Reshaping a minibinder for a GST N-terminal domain

The starting design is a helical minibinder of 90 residues. It lays its fourth helix across the target, a GST N-terminal domain-containing protein from Pseudomonadota, with its second helix and a neighboring loop touching one side. Nothing here is measured: every structure and every effect on binding is a computed prediction.

Target sequence: MDRAAGRTAMKLYMHPASTTCRSVMQFIAEEKLDVEMVNVNIFTGEHYGDAYTRLNPNRLIPLLEDGDFRLTESASILRYLAEKTGSHAYPADPRARARVNERLD

Starting binder: SSEILRLIQAARAKARKSLPEIKDRIDEVFDFLEENAEAIEARRGSPRVQALASLLRQMAETSPGDLQQLAWLFHEIDQAAYRIRKALQQ

In silico complex, binder last:
């Protein structure tokens, strides 16, 4: 009876060696978010190939995929994930939120 | 010429020598950096420029045969250059 009906797992295109991916991967792990990690081999130039370029024309990682929604930029991805999941790491209080944004930008 | 331009040119030479299969992307990234070297040097105190300078220095100092390290460094430089391009557009 159990089925994965309505499940749309988010995907993060990333590589563990990439510095820009580290903060997003760490946030996902700390918050225990259900995000599939999809390796992009930056050592062979996979991110410069046609397949990846069609997904992300800037040819950089990370890239978040949430259903048909794709988002680049680690800071934007962090904000999106925090808002979507109600994380206290991105607080509603204007001054606290401003400090987080200052750090991200 | 500026310090940052010297680092850019040294890193470019290393990348072109060691990573010929991605030469077109190397040229795209380093053309941008060279074209904007004055603006980058002017922002030398910023964390973004300091991070870029560190990566360029590491690439210039890395053995030309250390292909894994050089590929990683180029990826990091590409990412740093993209962030600088965005900052310069504002």
């Amino acid at each position: 009876m159990d089925r994965a009906a309505g499940r749309t797992a988010m995907k993060l295109y990333m590589h563990p060696a990439s510095t820009t991916c580290r903060s997003v991967m760490q946030f996902i792990a700390e918050e225990k978010l259900d995000v599939e990690m999809v390796n992009v081999n930056i050592f062979t130039g996979e991110h410069y190939g046609d397949a990846y370029t069609r997904l992300n024309p800037n040819r950089l990682i990370p890239l978040l995929e949430d259903g048909d929604f794709r988002l680049t930029e680690s800071a934007s991805i962090l904000r999106y994930l925090a808002e979507k999941t109600g994380s206290h790491a991105y607080p509603a209080d204007p001054r606290a939120r401003a400090r987080v944004n200052e750090r991200l930008d | 010429s500026s310090e940052i331009l010297r680092l850019i040119q040294a890193a470019r030479a290393k990348a072109r020598k060691s990573l010929p299969e991605i030469k077109d992307r190397i040229d795209e990234v380093f053309d941008f950096l060279e074209e904007n070297a004055e603006a980058i040097e002017a922002r030398r105190g910023s964390p973004r420029v300091q991070a870029l300078a560190s990566l360029l220095r590491q690439m210039a100092e890395t053995s030309p045969g250390d292909l894994q390290q050089l590929a990683w460094l180029f990826h990091e430089i590409d990412q740093a250059a993209y962030r600088i391009r965005k900052a310069l557009q504002q």

Along the fourth helix, the binder's Gln68, Ala71 and Trp72 gather around the target's Phe43. Next, the binder's His75, Glu76 and Gln79 hydrogen-bond to the target's Ser18, Thr19 and Thr20, respectively. Mutations always refer to the binder, and each mutant is compared with the parent, meaning the best design so far.

Is R25D with W72M predicted to make the binder bind better? Arg25, in the second helix, lies against the target's Tyr48 and Arg59. Trp72 touches the target's Ala17 and Phe43 and hydrogen-bonds to the Ala17 backbone.

Result: No, predicted binding is far worse, and no reliable pose emerges. Methionine cannot supply tryptophan's ring or its hydrogen bond, but either mutation could be responsible.

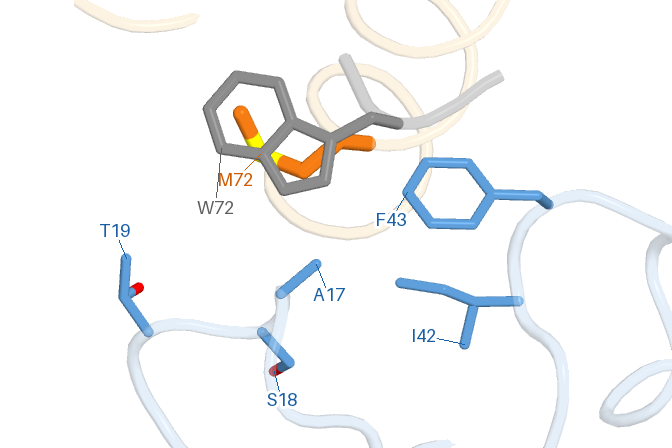
W72M near the target's Ala17 and Phe43, with the old side chain gray, the new one orange and target residues blue. Dashes in these pictures mark polar contacts in a single prediction; the text counts only contacts that most of the models share.

Does K86R help or hurt? Lys86, late in the fourth helix, forms a salt bridge with the target's Glu73.

Result: Neither, in the prediction. Arginine forms the same bridge, so the two positive side chains seem interchangeable here.

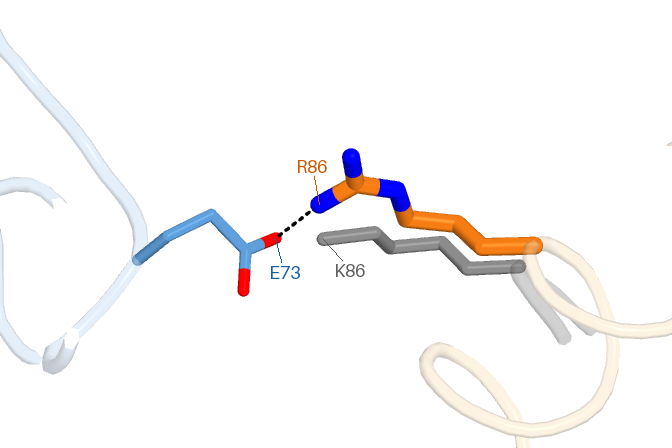
K86R beside the target's Glu73.

Would R25L with Q68A hurt the binder's modelled grip? Arg25 rests on the target's Tyr48 and Arg59, and Gln68 on its Phe43.

Result: Yes, the predicted grip is much weaker, with no dependable placement on the target. Both side chains become shorter and nonpolar, and their effects cannot be separated.

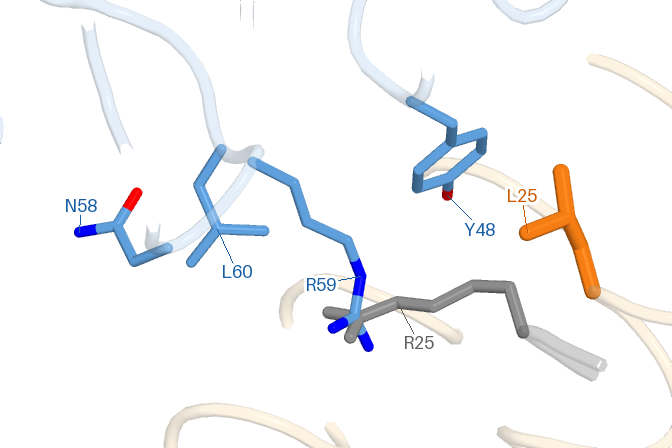
R25L near the target's Tyr48 and Arg59.

Does R25I alone improve computed binding? Arg25 touches the target's Tyr48 but also puts its positive charge close to that of the target's Arg59.

Result: No, predicted binding stays about the same. Isoleucine touches both residues without the repulsion. The binder's Asp78 trades its hydrogen bond to the target's Tyr48 for a salt bridge with Arg59, while the binder's Tyr82 loses the target's Glu73. The gains and losses may cancel.

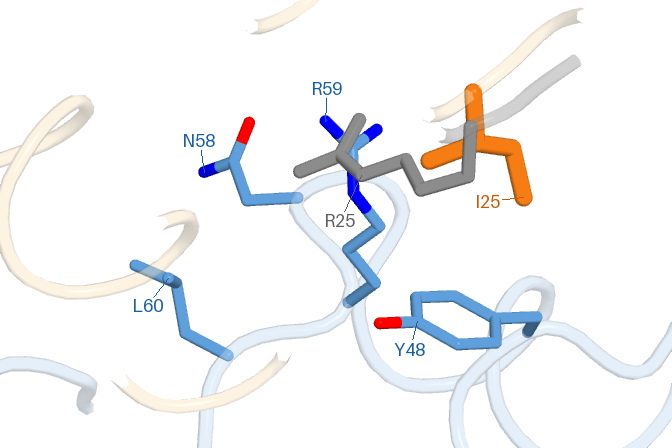
R25I near the target's Tyr48 and Arg59.

Do E76Q and Y82L together help or hurt? Glu76 hydrogen-bonds to the side chain and backbone of the target's Thr19. Tyr82 sits on the target's Leu60 and hydrogen-bonds to its Glu73.

Result: They hurt predicted binding badly, leaving the pose uncertain. Glutamine removes a charge that may suit Thr19, and leucine lacks tyrosine's hydroxyl. Either loss might matter.

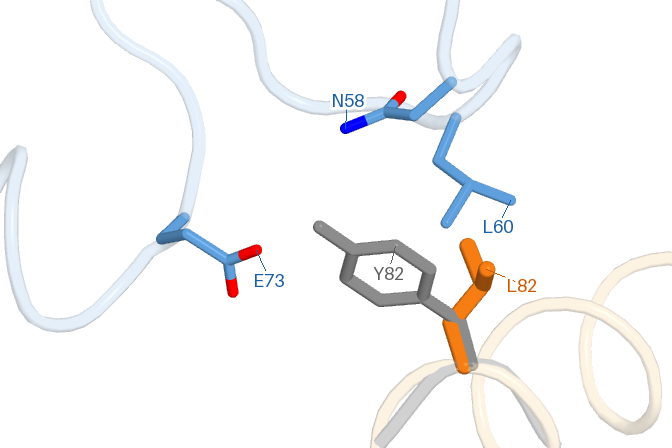
Y82L, laid onto the parent's pose, near the target's Leu60 and Glu73.

Would Q68D be expected to loosen the binder's hold? Gln68, early in the fourth helix, leans on the target's Phe43.

Result: No, the hold is predicted to improve, and this mutant becomes the parent. Aspartate also touches Phe43, so the contacts do not explain the gain. Aspartate often stabilizes the start of a helix, which is one possibility.

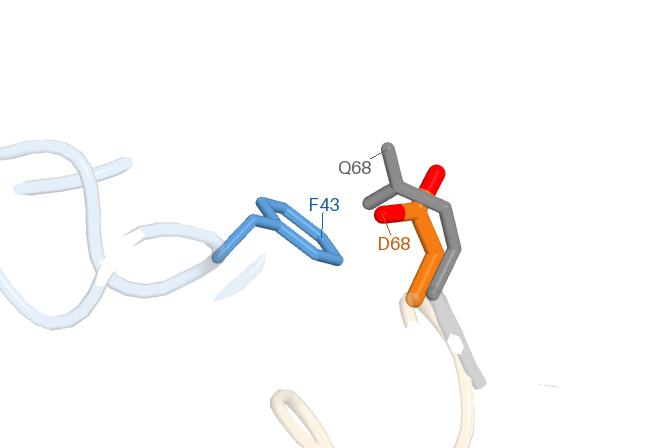
Q68D beside the target's Phe43.

Does R83Q strengthen predicted binding? Arg83, in the fourth helix, has no lasting contact with the target.

Result: No, computed binding is about level, and Arg83 stays. Glutamine gains a hydrogen bond to the target's Glu73, but such bonds may be worth little when water can serve the same groups.

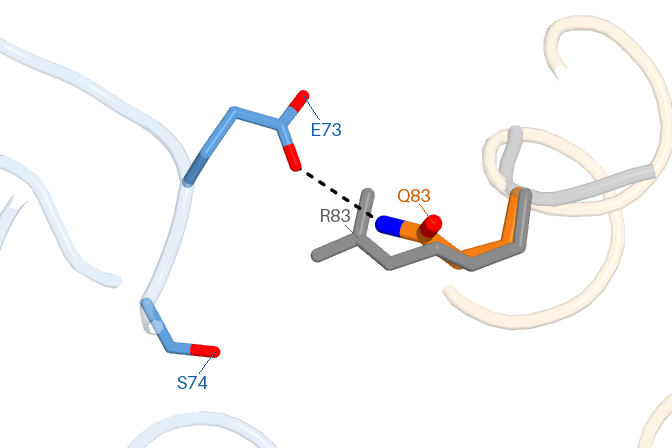
R83Q near the target's Glu73 and Ser74.

Does I22F help or hurt? Ile22 sits in the loop before the second helix and touches the target's Tyr48.

Result: It helps predicted binding, and Phe22 joins the parent. The ring keeps Tyr48 and also reaches the target's Thr44 and Gly45. Glycine has no side chain, which probably lets a flat ring settle close against this target loop.

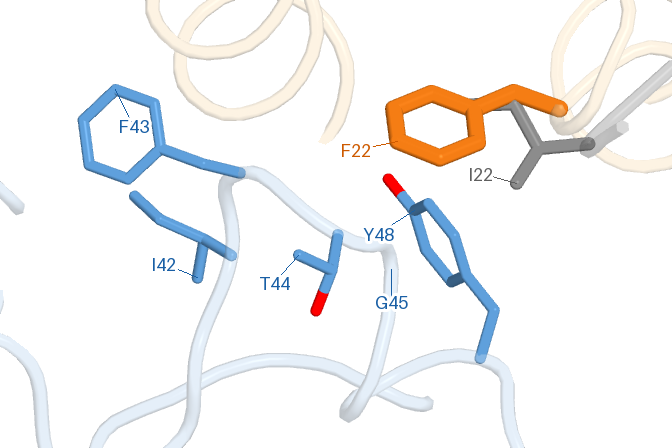
I22F near the target's Thr44, Gly45 and Tyr48.

Would A71G weaken the modelled grip? Ala71, in the fourth helix, sets its methyl group against the target's Phe43.

Result: Yes, the predicted loss is large. Glycine makes no steady contact with the target. It also makes helices more flexible, so this tiny deletion may cost both a snug fit and support for the main binding helix.

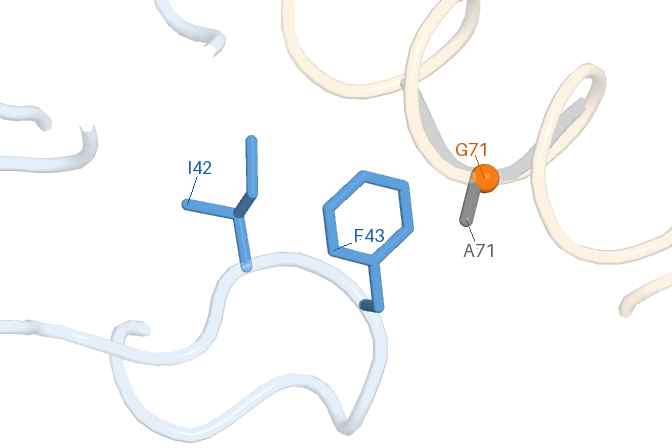
A71G beside the target's Ile42 and Phe43.

Is the R25A mutant predicted to bind better? In the current parent, Arg25 touches the target's Tyr48 and Arg59 and also hydrogen-bonds to the backbone of its Asn58.

Result: No, it is predicted to bind worse. Alanine retains only Tyr48, and the binder's Asp78 loses contact with the target's Leu60. Arginine's reach apparently outweighs the cost of a nearby positive charge.

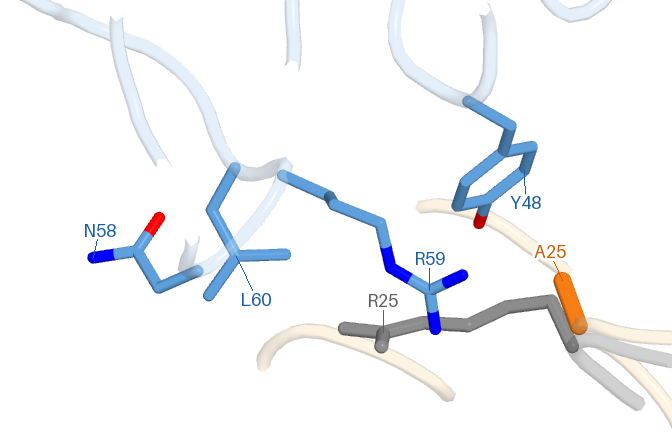
R25A near the target's Tyr48, Asn58 and Arg59.

Does D78R help or hurt? Asp78, midway along the fourth helix, hydrogen-bonds to the target's Tyr48 and touches its Leu60.

Result: It hurts greatly in the prediction, and no convincing pose remains. A long, positive side chain probably crowds this spot and may repel the target's nearby Arg59.

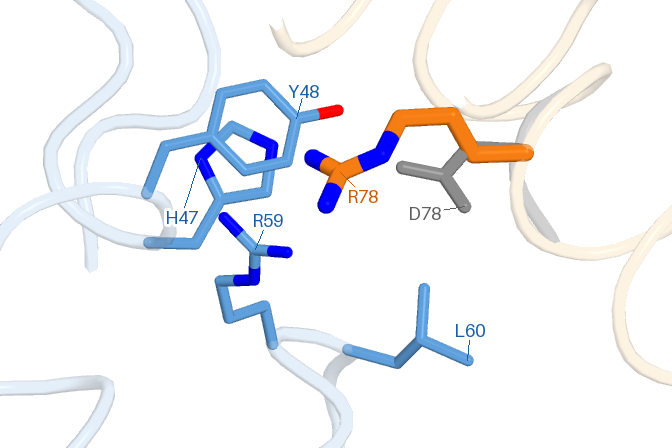
D78R, laid onto the parent's pose, near the target's Tyr48, Arg59 and Leu60.

Would R25Q hurt the binder's computed hold? It puts a neutral, polar side chain where Arg25 meets the target's Tyr48, Asn58 and Arg59.

Result: Yes, predicted binding weakens. Glutamine keeps only Tyr48, and the binder's Asp78 again loses the target's Leu60, although the binder's Tyr82 gains a hydrogen bond to the target's Asn58. Isoleucine, which held level in an earlier parent, kept touching Arg59, whereas alanine and glutamine do not. That contact may matter.

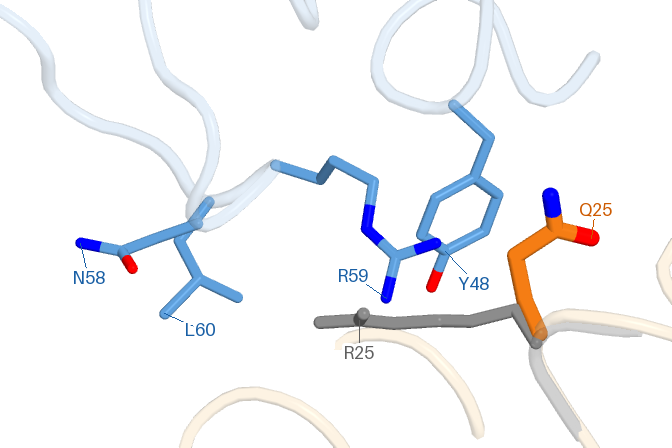
R25Q near the target's Tyr48, Asn58 and Arg59.

Is F74M expected to improve binding? Phe74, in the fourth helix, presses against the target's Tyr48.

Result: Yes, predicted binding goes up, and Met74 is carried forward. Methionine only grazes Tyr48, so added contact is not the explanation. A flexible, nonpolar chain may fit more easily among its neighbors.

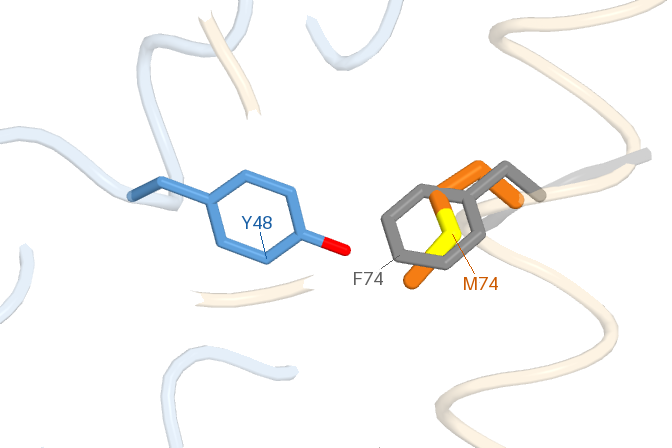
F74M beside the target's Tyr48.

Does M74E help or hurt? Met74 just brushes the target's Tyr48.

Result: It hurts predicted binding, even though glutamate lies against Tyr48 and hydrogen-bonds to it. Partly burying a charge where a nonpolar side chain sat may cost more than the new bond repays.

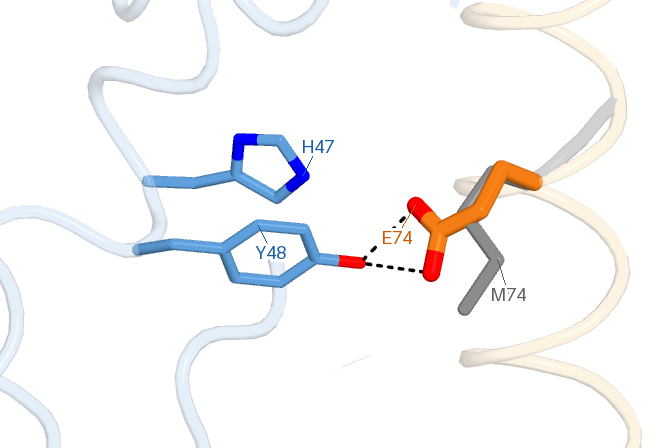
M74E near the target's His47 and Tyr48.

Would E28R with Q79E weaken the predicted grip? Glu28, in the second helix, forms a salt bridge with the target's Arg59. Gln79 touches the target's Leu60 and hydrogen-bonds to its Thr20 and the backbone of its Ile61.

Result: Yes, the modelled grip weakens. Arg28 replaces attraction to Arg59 with repulsion. Glu79 keeps glutamine's contacts but brings a charge into the interface, and the binder's Glu76 sits less snugly on the target's Thr19. Either mutation could account for the drop.

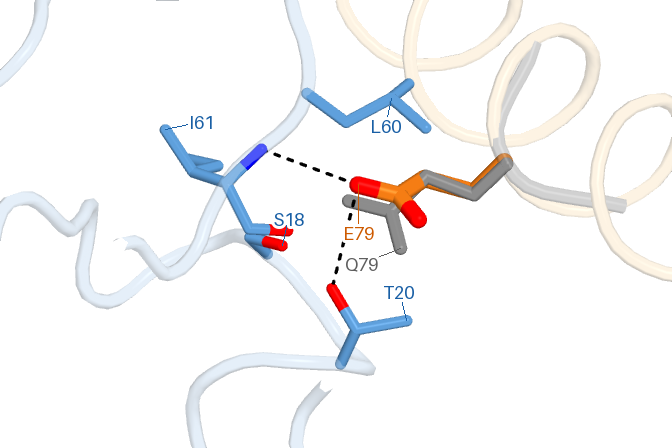
Q79E near the target's Thr20, Leu60 and Ile61.

Is Y82Q predicted to make the binder bind better? Tyr82 covers the target's Leu60 and reaches its Glu73 with a hydrogen bond.

Result: No, binding is expected to worsen. Glutamine still touches Leu60 but loses Glu73. Tyrosine probably suits the site because its ring covers nonpolar surface while holding a hydroxyl out to the acid.

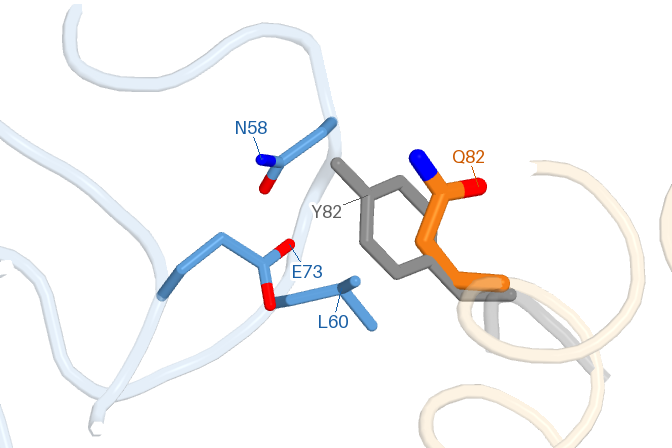
Y82Q near the target's Leu60 and Glu73.

Do F22W and E28W together help or hurt? Phe22 lies over the target's Thr44, Gly45 and Tyr48, while Glu28 pairs with its Arg59.

Result: They help predicted binding, and both enter the parent. Trp22 extends its coverage to the target's Phe43, while Trp28 gives up the salt bridge and has no regular target contact. The wider ring at 22 is a plausible cause, but neither mutation is tested alone.

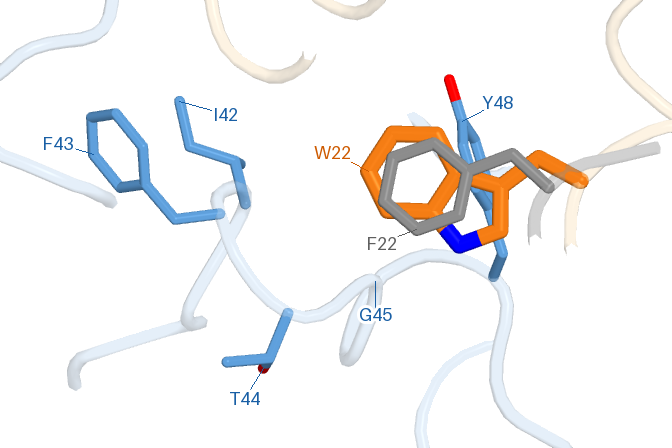
F22W near the target's Phe43, Thr44, Gly45 and Tyr48.

Would W22E hurt the binder's modelled grip? Trp22 spans the target's Phe43, Thr44, Gly45 and Tyr48.

Result: Yes, predicted binding falls sharply, and the binder has no trustworthy pose. A smaller, charged side chain probably cannot cover a patch that accepts isoleucine and appears to prefer aromatic rings.

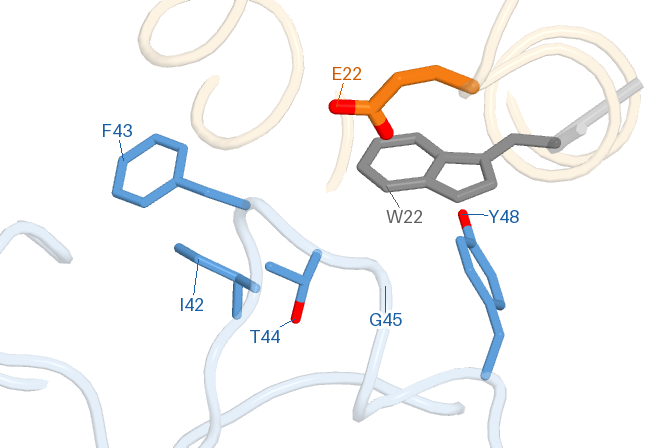
W22E near the target's Phe43, Thr44, Gly45 and Tyr48.

The best design overall carries I22W, E28W, Q68D and F74M. It is predicted to bind far better than the start, with a confidently modelled interface.

Final binder: SSEILRLIQAARAKARKSLPEWKDRIDWVFDFLEENAEAIEARRGSPRVQALASLLRQMAETSPGDLDQLAWLMHEIDQAAYRIRKALQQ

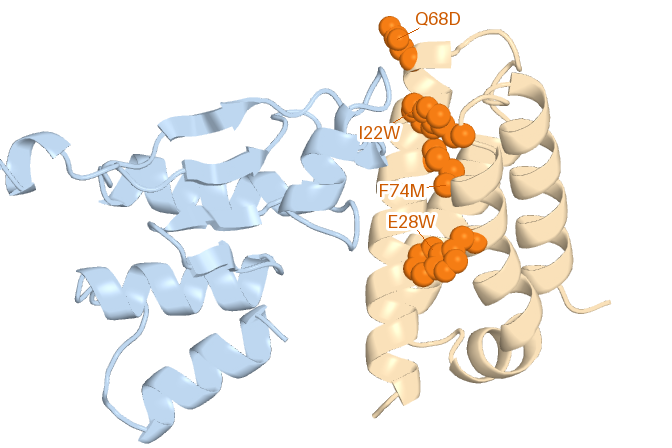
The final complex, with the target pale blue, the binder pale orange and side chains that differ from the start as orange spheres.

For this target, the predictions favor a large aromatic residue at binder position 22, covering the target's Phe43 to Gly45 and Tyr48. They also favor Asp68 and Ala71 beside the target's Phe43, and flexible, nonpolar methionine at 74. Asp78 suits the target's Tyr48, Tyr82 links its Leu60 and Glu73, and position 25 seems to need a side chain that reaches its Arg59, as arginine does.

The binder's Trp72, His75, Glu76 and Gln79 hydrogen-bond along the target's Ala17 to Thr20 and look worth keeping, though none is mutated alone. The salt bridge from position 28 appears dispensable, and the swaps at 83 and 86 change little. The predictions argue against glutamate at 22 or 74, glycine at 71, arginine at 78, alanine or glutamine at 25, and glutamine at 82. They reward broad coverage of the target's aromatic patch, while an extra hydrogen bond is no guarantee of improvement.